# A nanobody interface on a DUF4253 domain-containing protein

The site on this bacterial DUF4253 domain-containing protein poses a problem of mixed chemistry. Aromatic and aliphatic side chains from strands, helices and loops lie among acidic groups, so a binder must cover nonpolar surface while leaving charges paired or solvated. The binder here is a nanobody (VHH).

Target sequence: MAFTTFKIAGSKALDALYLRRELFPKTGDYPFLIGDAESLQRINEAAEFYDQSTAEIIQRSMAVDVDQWLAERREEAAEDEFSAEDMLGTWTGDVPEKGSVNLHRDILTGEIKPEIFLGLATIKEPWQLPAVLKYGAWNACPEAEIHCVFHRKWQTQFGAQIAGLSGDVIECIVTNPPRDQATAIELAWEQYFYCPDIVEQGCESISYLAGTLLNSPYWFFWWD

Starting nanobody: EVQLVESGGGLVRAGGSLRLSCAASLRTFSNNIYAYGWFRQDPGKEREFVAAINAKNGGTSYPDSVKGRFTISKDNARNAVYLQMNNLKPEDTAVYYCAVIKYAGGGFPFKHYWGQGTQVTVSS

Computed backbone of the complex, before any changes:
Amino acid sequence: MAFTTFKIAGSKALDALYLRRELFPKTGDYPFLIGDAESLQRINEAAEFYDQSTAEIIQRSMAVDVDQWLAERREEAAEDEFSAEDMLGTWTGDVPEKGSVNLHRDILTGEIKPEIFLGLATIKEPWQLPAVLKYGAWNACPEAEIHCVFHRKWQTQFGAQIAGLSGDVIECIVTNPPRDQATAIELAWEQYFYCPDIVEQGCESISYLAGTLLNSPYWFFWWD
Amino acid sequence: EVQLVESGGGLVRAGGSLRLSCAASLRTFSNNIYAYGWFRQDPGKEREFVAAINAKNGGTSYPDSVKGRFTISKDNARNAVYLQMNNLKPEDTAVYYCAVIKYAGGGFPFKHYWGQGTQVTVSS
Repeated sequence: MAFTTFKIAGSKALDALYLRRELFPKTGDYPFLIGDAESLQRINEAAEFYDQSTAEIIQRSMAVDVDQWLAERREEAAEDEFSAEDMLGTWTGDVPEKGSVNLHRDILTGEIKPEIFLGLATIKEPWQLPAVLKYGAWNACPEAEIHCVFHRKWQTQFGAQIAGLSGDVIECIVTNPPRDQATAIELAWEQYFYCPDIVEQGCESISYLAGTLLNSPYWFFWWD
Repeated sequence: EVQLVESGGGLVRAGGSLRLSCAASLRTFSNNIYAYGWFRQDPGKEREFVAAINAKNGGTSYPDSVKGRFTISKDNARNAVYLQMNNLKPEDTAVYYCAVIKYAGGGFPFKHYWGQGTQVTVSS
């Protein structure tokens, strides 16, 4: 209902993605990489248990106060052992290894998958994609309306747009990333509360995450 | 940082078996490890994927060239990762590297950390 899918060769994934991103303003069909068949199955299965319509999710996203949501998550985190001071870590500057769009690749081997799925969703704004897919609401992964809220904010502030959305990963292409330390640190805190795993199971500190975000045309989110 | 030490390499005749071990520090078995792997490399060639095991669910992956002959396993109690290699062939000759795949963040999804390697030589 929400989107169509195409099986394509993994080797053609990026070309297909970028071509259709160029066409989106004219067609209204928003492209995203899904990954392999298991990823597509997980997306479809999760969406079946979601009671709310796409329109309801989008409407709920408009009622969310981002600052209050973040404050509540900070209070909850303080109850669980970690402090903001410990999580901040030490700023060591720009991390030169920037990312890429990787859902066409096997995470374990680094090799391009022979076949992957490309999705097309008819939407007006890229930030609406999580509502169309009814994405989230497992473990630390927030509800679909929270995904919409943050991706709307980040689209406006940084030109960040979802390029891939799998069963447990969101990847973004970012046209106006943060260019200074203060902006990168603020973004890193927002990303941490939105997706704790990228720090707790990944970057290990807010300062390191911020260094990876500074001048980065790509973002990566993963929920365990 | 991640510290990995391989052992168990050596010289073996074709058709033989070897078991490689990879000892990891306690910090290497933290929550931020996604997977353990084995890779191999001949001089002057690209590093080749051999085996991987997901750190949480134990799922394994192998290329066709070794499937059915090689088995990766982990032992959380001993902080060790193993590669059992059976029915070895001369083309399996290489330096074998233990790897940890750790999430790096920021659009760079995962980094591989490598041990120093252990030589496996399979004679005809």

All structures and outcomes are computed rather than measured, with each effect drawn from a comparison of scores for predicted interfaces. Each design is made from the best so far, called the template, and judged against it. Numbering is sequential along each chain and follows no antibody scheme.

## CDR3 and the surface around target Phe220

The first design, Y34L with G106W, is inferior by the score. In the template, binder Tyr34 rests on target Ile107, while binder Gly106 grazes target Leu209, Thr212 and Phe220. The variant has no reliable pose, so a lost aromatic contact cannot be distinguished from crowding by the tryptophan.

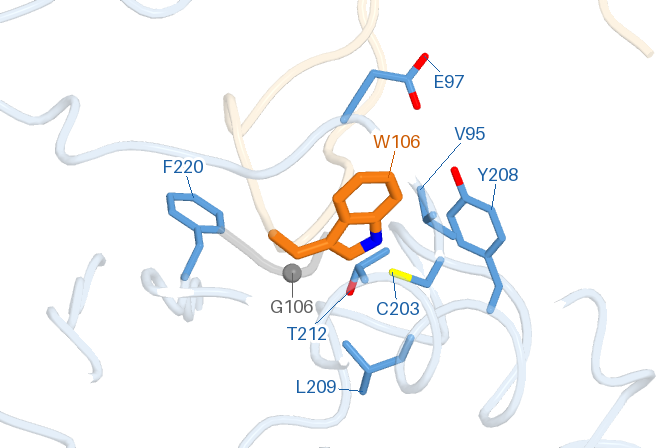
G106W, laid onto the template's pose near target Leu209, Thr212 and Phe220, with the old side chain gray, the new one orange and target residues blue. Each close-up shows one of several predicted models, with close polar atoms joined by dashes; a bond that most other predictions lack is treated as absent in the text.

Pairing G105L with H112W is expected to reduce affinity. Both original residues make only marginal contact, binder Gly105 with target Cys203 and Thr212, and binder His112 with target Ile107 and Leu108. The new complex cannot be placed with confidence, and the contacts do not explain the loss.

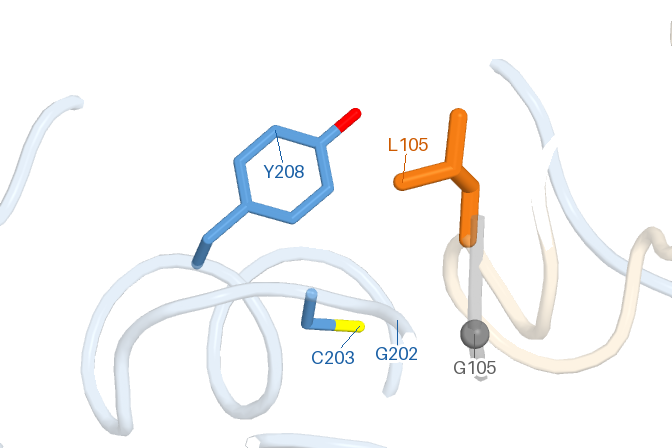
G105L beside target Gly202, Cys203 and Tyr208.

Y103L with A104D is superior by the score. Binder Tyr103 lies against target Phe220, whereas the leucine reaches target Gln201, Gly202, Phe220 and Trp222. Binder Asp104 stays peripheral, brushing target Cys203 and Tyr208. Elsewhere, binder Phe108 gains contact with target Asn102, and binder Lys111 forms a salt bridge with target Glu97. A compact leucine plausibly fits this aromatic surface better than tyrosine, although neither mutation is tested alone. Both enter the template.

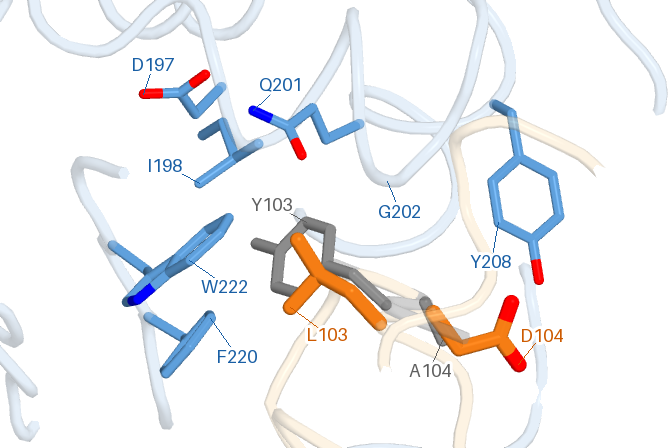
Y103L and A104D with target Gln201, Gly202, Tyr208, Phe220 and Trp222.

## CDR1 and the flanks of CDR3

On this template, N31S with H112W is inferior by the score. Binder Asn31 only skims target Glu200 and Gln201, but binder His112 now forms a hydrogen bond to the backbone of target Leu108. Without a dependable model of the variant, the fate of that bond is unknown.

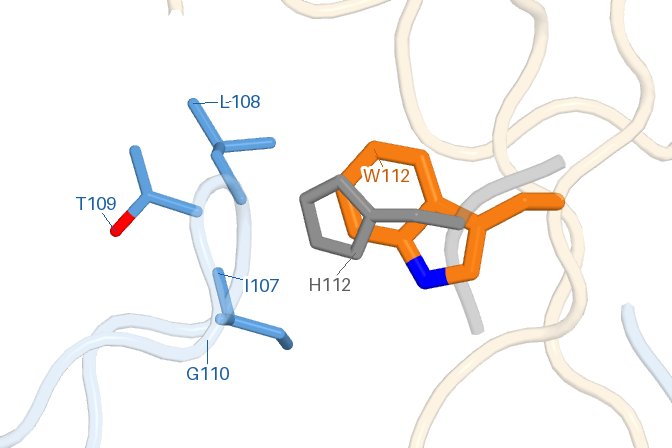
H112W beside target Ile107, Leu108 and Thr109.

N32D with Y34D is expected to reduce affinity greatly. Binder Asn32 sits against target Gly202 and Glu204, hydrogen-bonding to the latter, and binder Tyr34 covers target Ile107 and Leu108. No trustworthy pose emerges, but chemistry suggests two penalties. One aspartate would face a like charge in place of a hydrogen-bond partner, and the other would bring a carboxylate against nonpolar side chains that cannot replace its water.

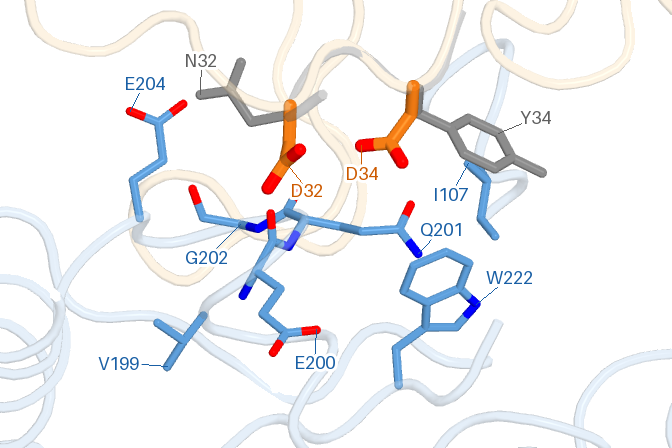
N32D and Y34D, laid onto the template's pose near target Ile107, Gly202, Glu204 and Trp222.

The design carrying I101A and P109A is inferior by the score. Binder Ile101 contacts target Leu108, and binder Pro109 contacts target Phe220. The variant's placement is uncertain, but alanines offer less nonpolar surface, and removing the proline may also loosen CDR3.

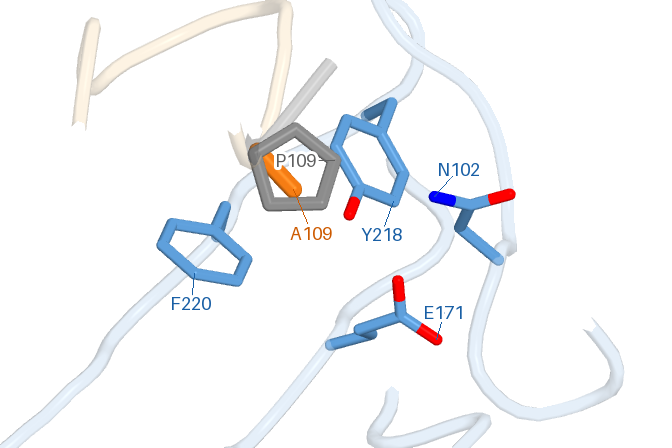
P109A near target Asn102, Tyr218 and Phe220.

Together, N31S, G107S and H112W are expected to reduce affinity. Binder Gly107 lies lightly against target Gly99, Ser100 and Asn102, and the variant yields no credible complex. Because the other two mutations are already unfavorable as a pair, the result says little about the serine.

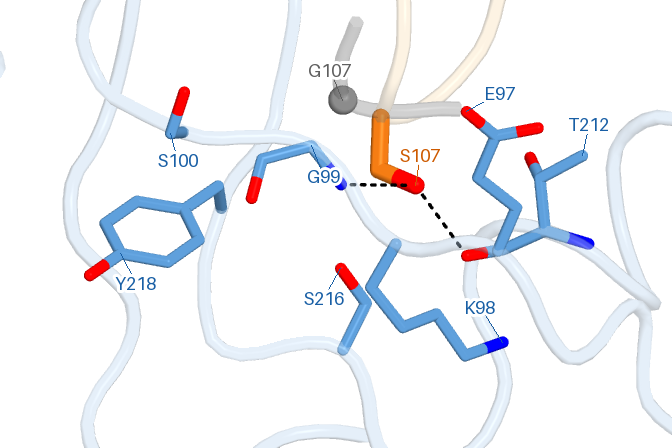
G107S near target Glu97, Lys98, Gly99 and Ser100.

## The target's helices and aromatic strands

G105L with F110W is far superior by the score. Where binder Gly105 scarcely reaches target Cys203, leucine lies against target Ile198, Cys203, Thr212 and Phe220. Binder Trp110 keeps the phenylalanine's contacts with target Ile107 and Phe220 and adds Trp222. Both larger side chains appear to fill vacant nonpolar space, though their shares of the gain cannot be separated.

Nearby, binder Tyr34 trades target Leu108 for Trp222, and binder Phe49 takes up target Leu108. A salt bridge forms from binder Lys102 to target Glu204, while that from binder Lys111 to target Glu97 is lost. Both mutations are carried forward. Since G105L also appears in an earlier, inferior design, a losing combination need not condemn each of its parts.

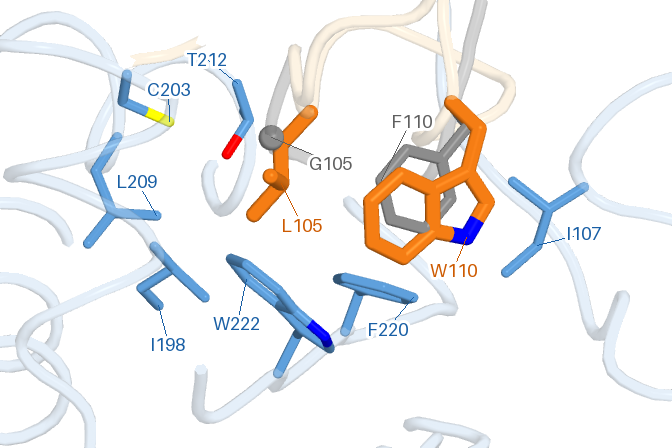
G105L and F110W among target Ile107, Ile198, Cys203, Thr212, Phe220 and Trp222.

Combining G107P, F108P and H112W gives a design far inferior by the score. In the template, binder Gly107 shares a backbone hydrogen bond with target Glu97, binder Phe108 leans on target Asn102 and Arg105, and binder His112 engages target Leu108. The variant has no settled pose. Consecutive prolines, which restrict the backbone and lack amide hydrogens, may distort the loop while also removing an aromatic contact.

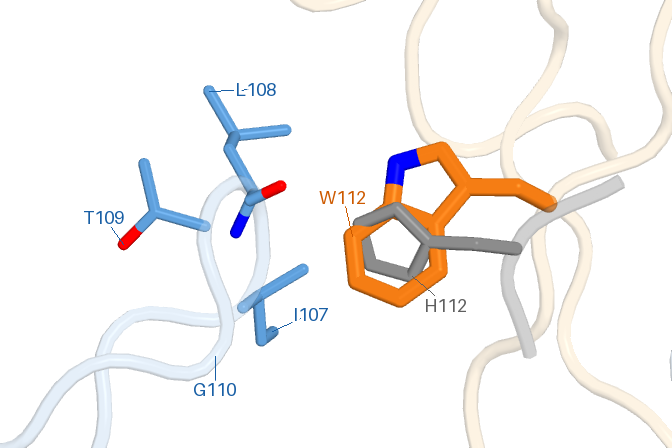
H112W with target Ile107, Leu108, Thr109 and Gly110.

I101L, G107P and W110F are together expected to reduce affinity sharply. Binder Leu101 still meets target Leu108, and binder Phe110 retains target Ile107, Phe220 and Trp222. The clearest change is at binder Pro107, which touches target Glu97 but loses the backbone hydrogen bond. That loss is a plausible cause, although the smaller ring at binder position 110 may also contribute.

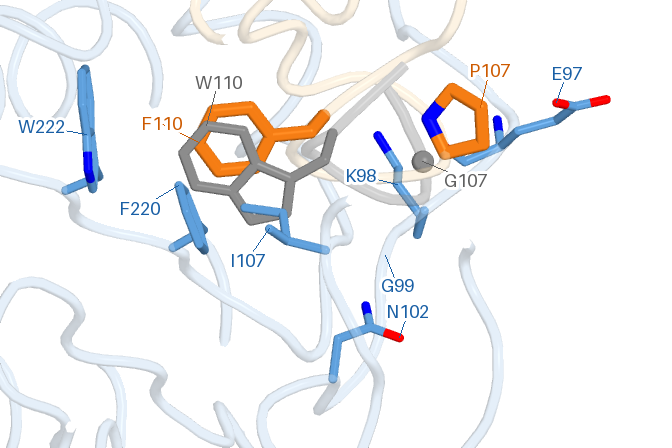
W110F and G107P with target Glu97, Ile107, Phe220 and Trp222.

With L103F, L105G and W110F, the design is far inferior by the score. The pose shifts, and binder positions 34, 103 and 110 all lose target Trp222. Binder Gly105 gives up target Phe220 and keeps only faint contact with target Ile198, Cys203 and Thr212. A new hydrogen bond from binder Asn32 to the backbone of target Gly202 apparently cannot offset the weaker nonpolar packing.

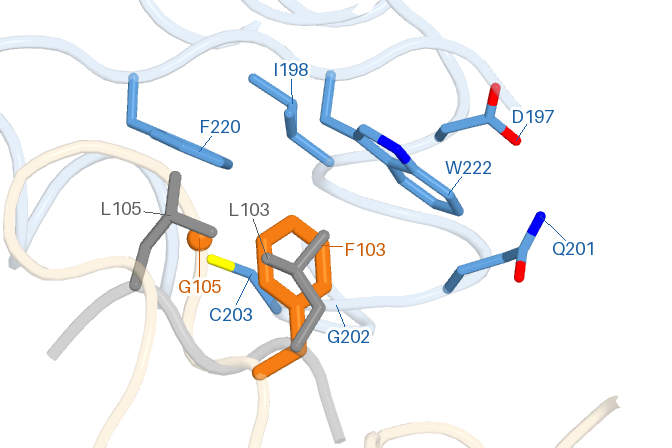
L103F and L105G with target Ile198, Cys203, Phe220 and Trp222.

L103F with L105H is expected to reduce affinity substantially. Binder Phe103 keeps target Gly202 and Phe220 but again misses Trp222. Binder His105 contacts target Cys203 and Tyr208, leaving Ile198, Thr212 and Phe220. Flat rings seem to fit here less well than branched leucines, and histidine's polarity may add a cost.

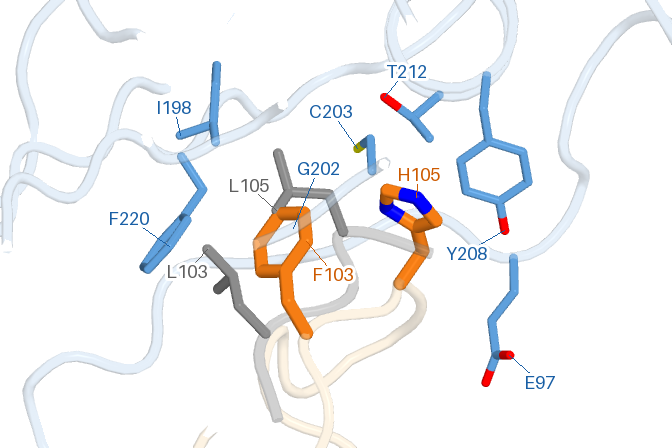
L105H and L103F near target Ile198, Cys203, Tyr208, Thr212 and Phe220.

## The three CDRs and the target's loops

The combination of Y34W, S61G and G107R is far inferior by the score. Binder Tyr34 spans target Ile107 and Trp222, binder Ser61 just reaches target Leu108, and binder Gly107 bonds to the backbone of target Glu97. No reliable complex is predicted. Added bulk at binder position 34 or 107 may outweigh any attraction between the arginine and the glutamate.

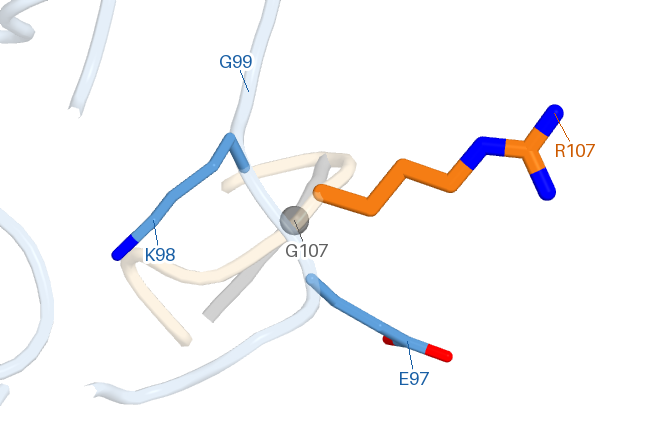
G107R beside target Glu97, Lys98 and Gly99.

Introducing L103I, G107A and P109V is expected to reduce affinity greatly. In the template, binder Leu103 meets target Phe220 and Trp222, and binder Pro109 meets target Asn102 and Phe220. Two β-branched residues and the loss of a glycine could reshape CDR3, but the pose is too uncertain to confirm this.

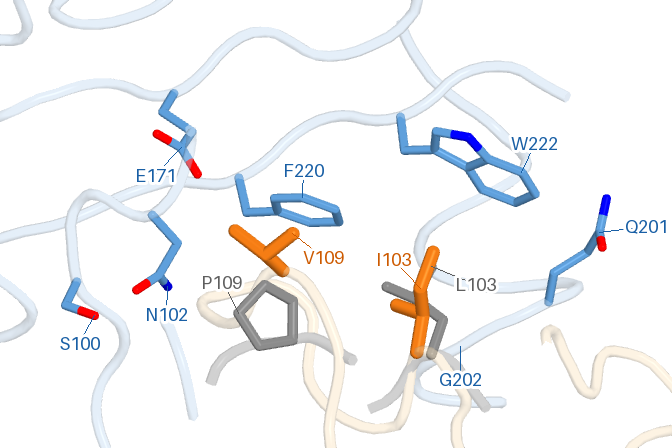
L103I and P109V with target Asn102, Gln201, Phe220 and Trp222.

Y34F with L105K is far inferior by the score. Binder Phe34 preserves the contacts with target Ile107 and Trp222, whereas binder Lys105 abandons all the leucine's partners for target Tyr208. The salt bridge from binder Lys102 to target Glu204 disappears, as does a hydrogen bond from binder Asp104 to target Tyr208. The lysine is the likelier cause, since its charge is costly to bury.

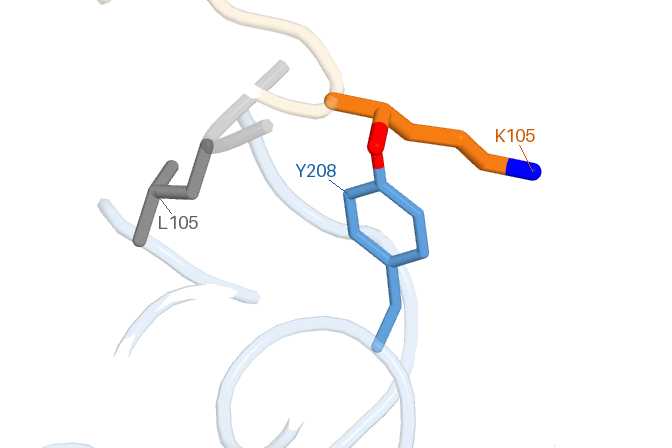
L105K beside target Tyr208, with the template laid onto the new pose.

N54I, I101L and H112W are together expected to enhance affinity. Binder Ile54 brushes target Leu108, where asparagine has no steady contact, while binder Leu101 touches that residue more lightly than isoleucine does. Binder Trp112 keeps both the histidine's packing against target Leu108 and its hydrogen bond to that backbone.

Elsewhere, target Ile198 passes from binder Leu105 to Leu103, and binder Phe108 gains target Ile107. Target Tyr208 exchanges its hydrogen bond with binder Asp104 for one with the backbone of binder Leu105, and binder Lys56 loses its packing against target Asp224, though a salt bridge links them. The gain may reflect this general resettling, as no single contact explains it. All three mutations are retained, including H112W, which otherwise occurs only in inferior designs.

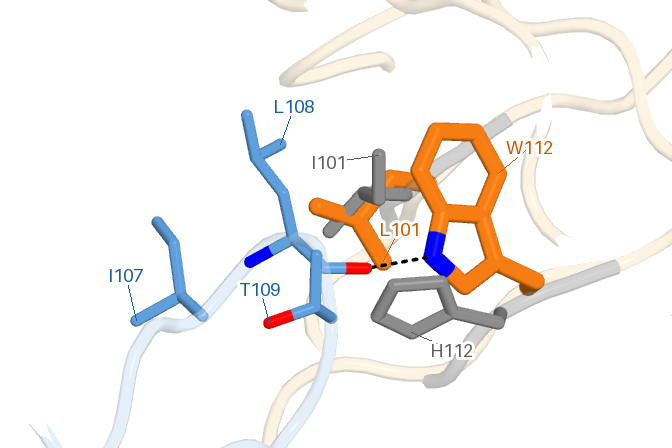
H112W and I101L with target Ile107, Leu108 and Thr109.

## The interface as a whole

The best design carries N54I, I101L, Y103L, A104D, G105L, F110W and H112W. It is far superior to the start by the score, and its interface is predicted with confidence.

Final nanobody: EVQLVESGGGLVRAGGSLRLSCAASLRTFSNNIYAYGWFRQDPGKEREFVAAIIAKNGGTSYPDSVKGRFTISKDNARNAVYLQMNNLKPEDTAVYYCAVLKLDLGGFPWKWYWGQGTQVTVSS

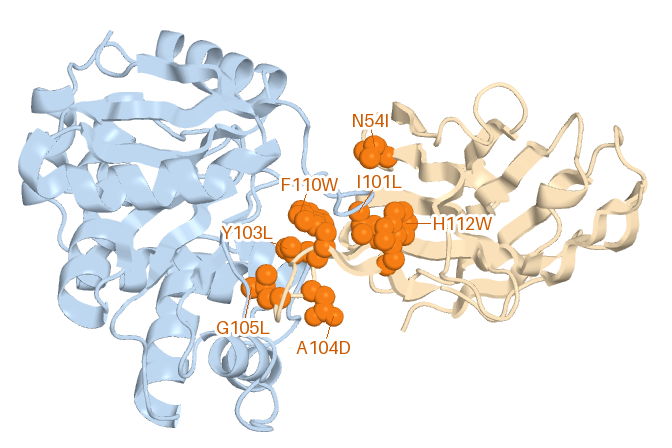
The whole final complex, with the target pale blue, the binder pale orange and side chains that differ from the start as orange spheres.

The predictions favor a nonpolar CDR3 over target Phe220 and Trp222, with leucines at binder positions 103 and 105 and tryptophan at 110. They also favor keeping binder Gly107 for its backbone bond to target Glu97, and binder Phe108 and Pro109 against target Asn102. Target Ile107 and Leu108 are covered by aromatic side chains, including binder Tyr34 and, with suitable accompanying mutations, Trp112. At the acidic edge, binder Asn32 and Lys56 supply polar partners for target Glu204 and Asp224.

Because every mutation is tested in combination, the cautions are inferences. The predictions disfavor acidic residues at binder positions 32 and 34, aromatic rings at 103, glycine or polar and charged side chains at 105, and replacement of binder Gly107 or Pro109.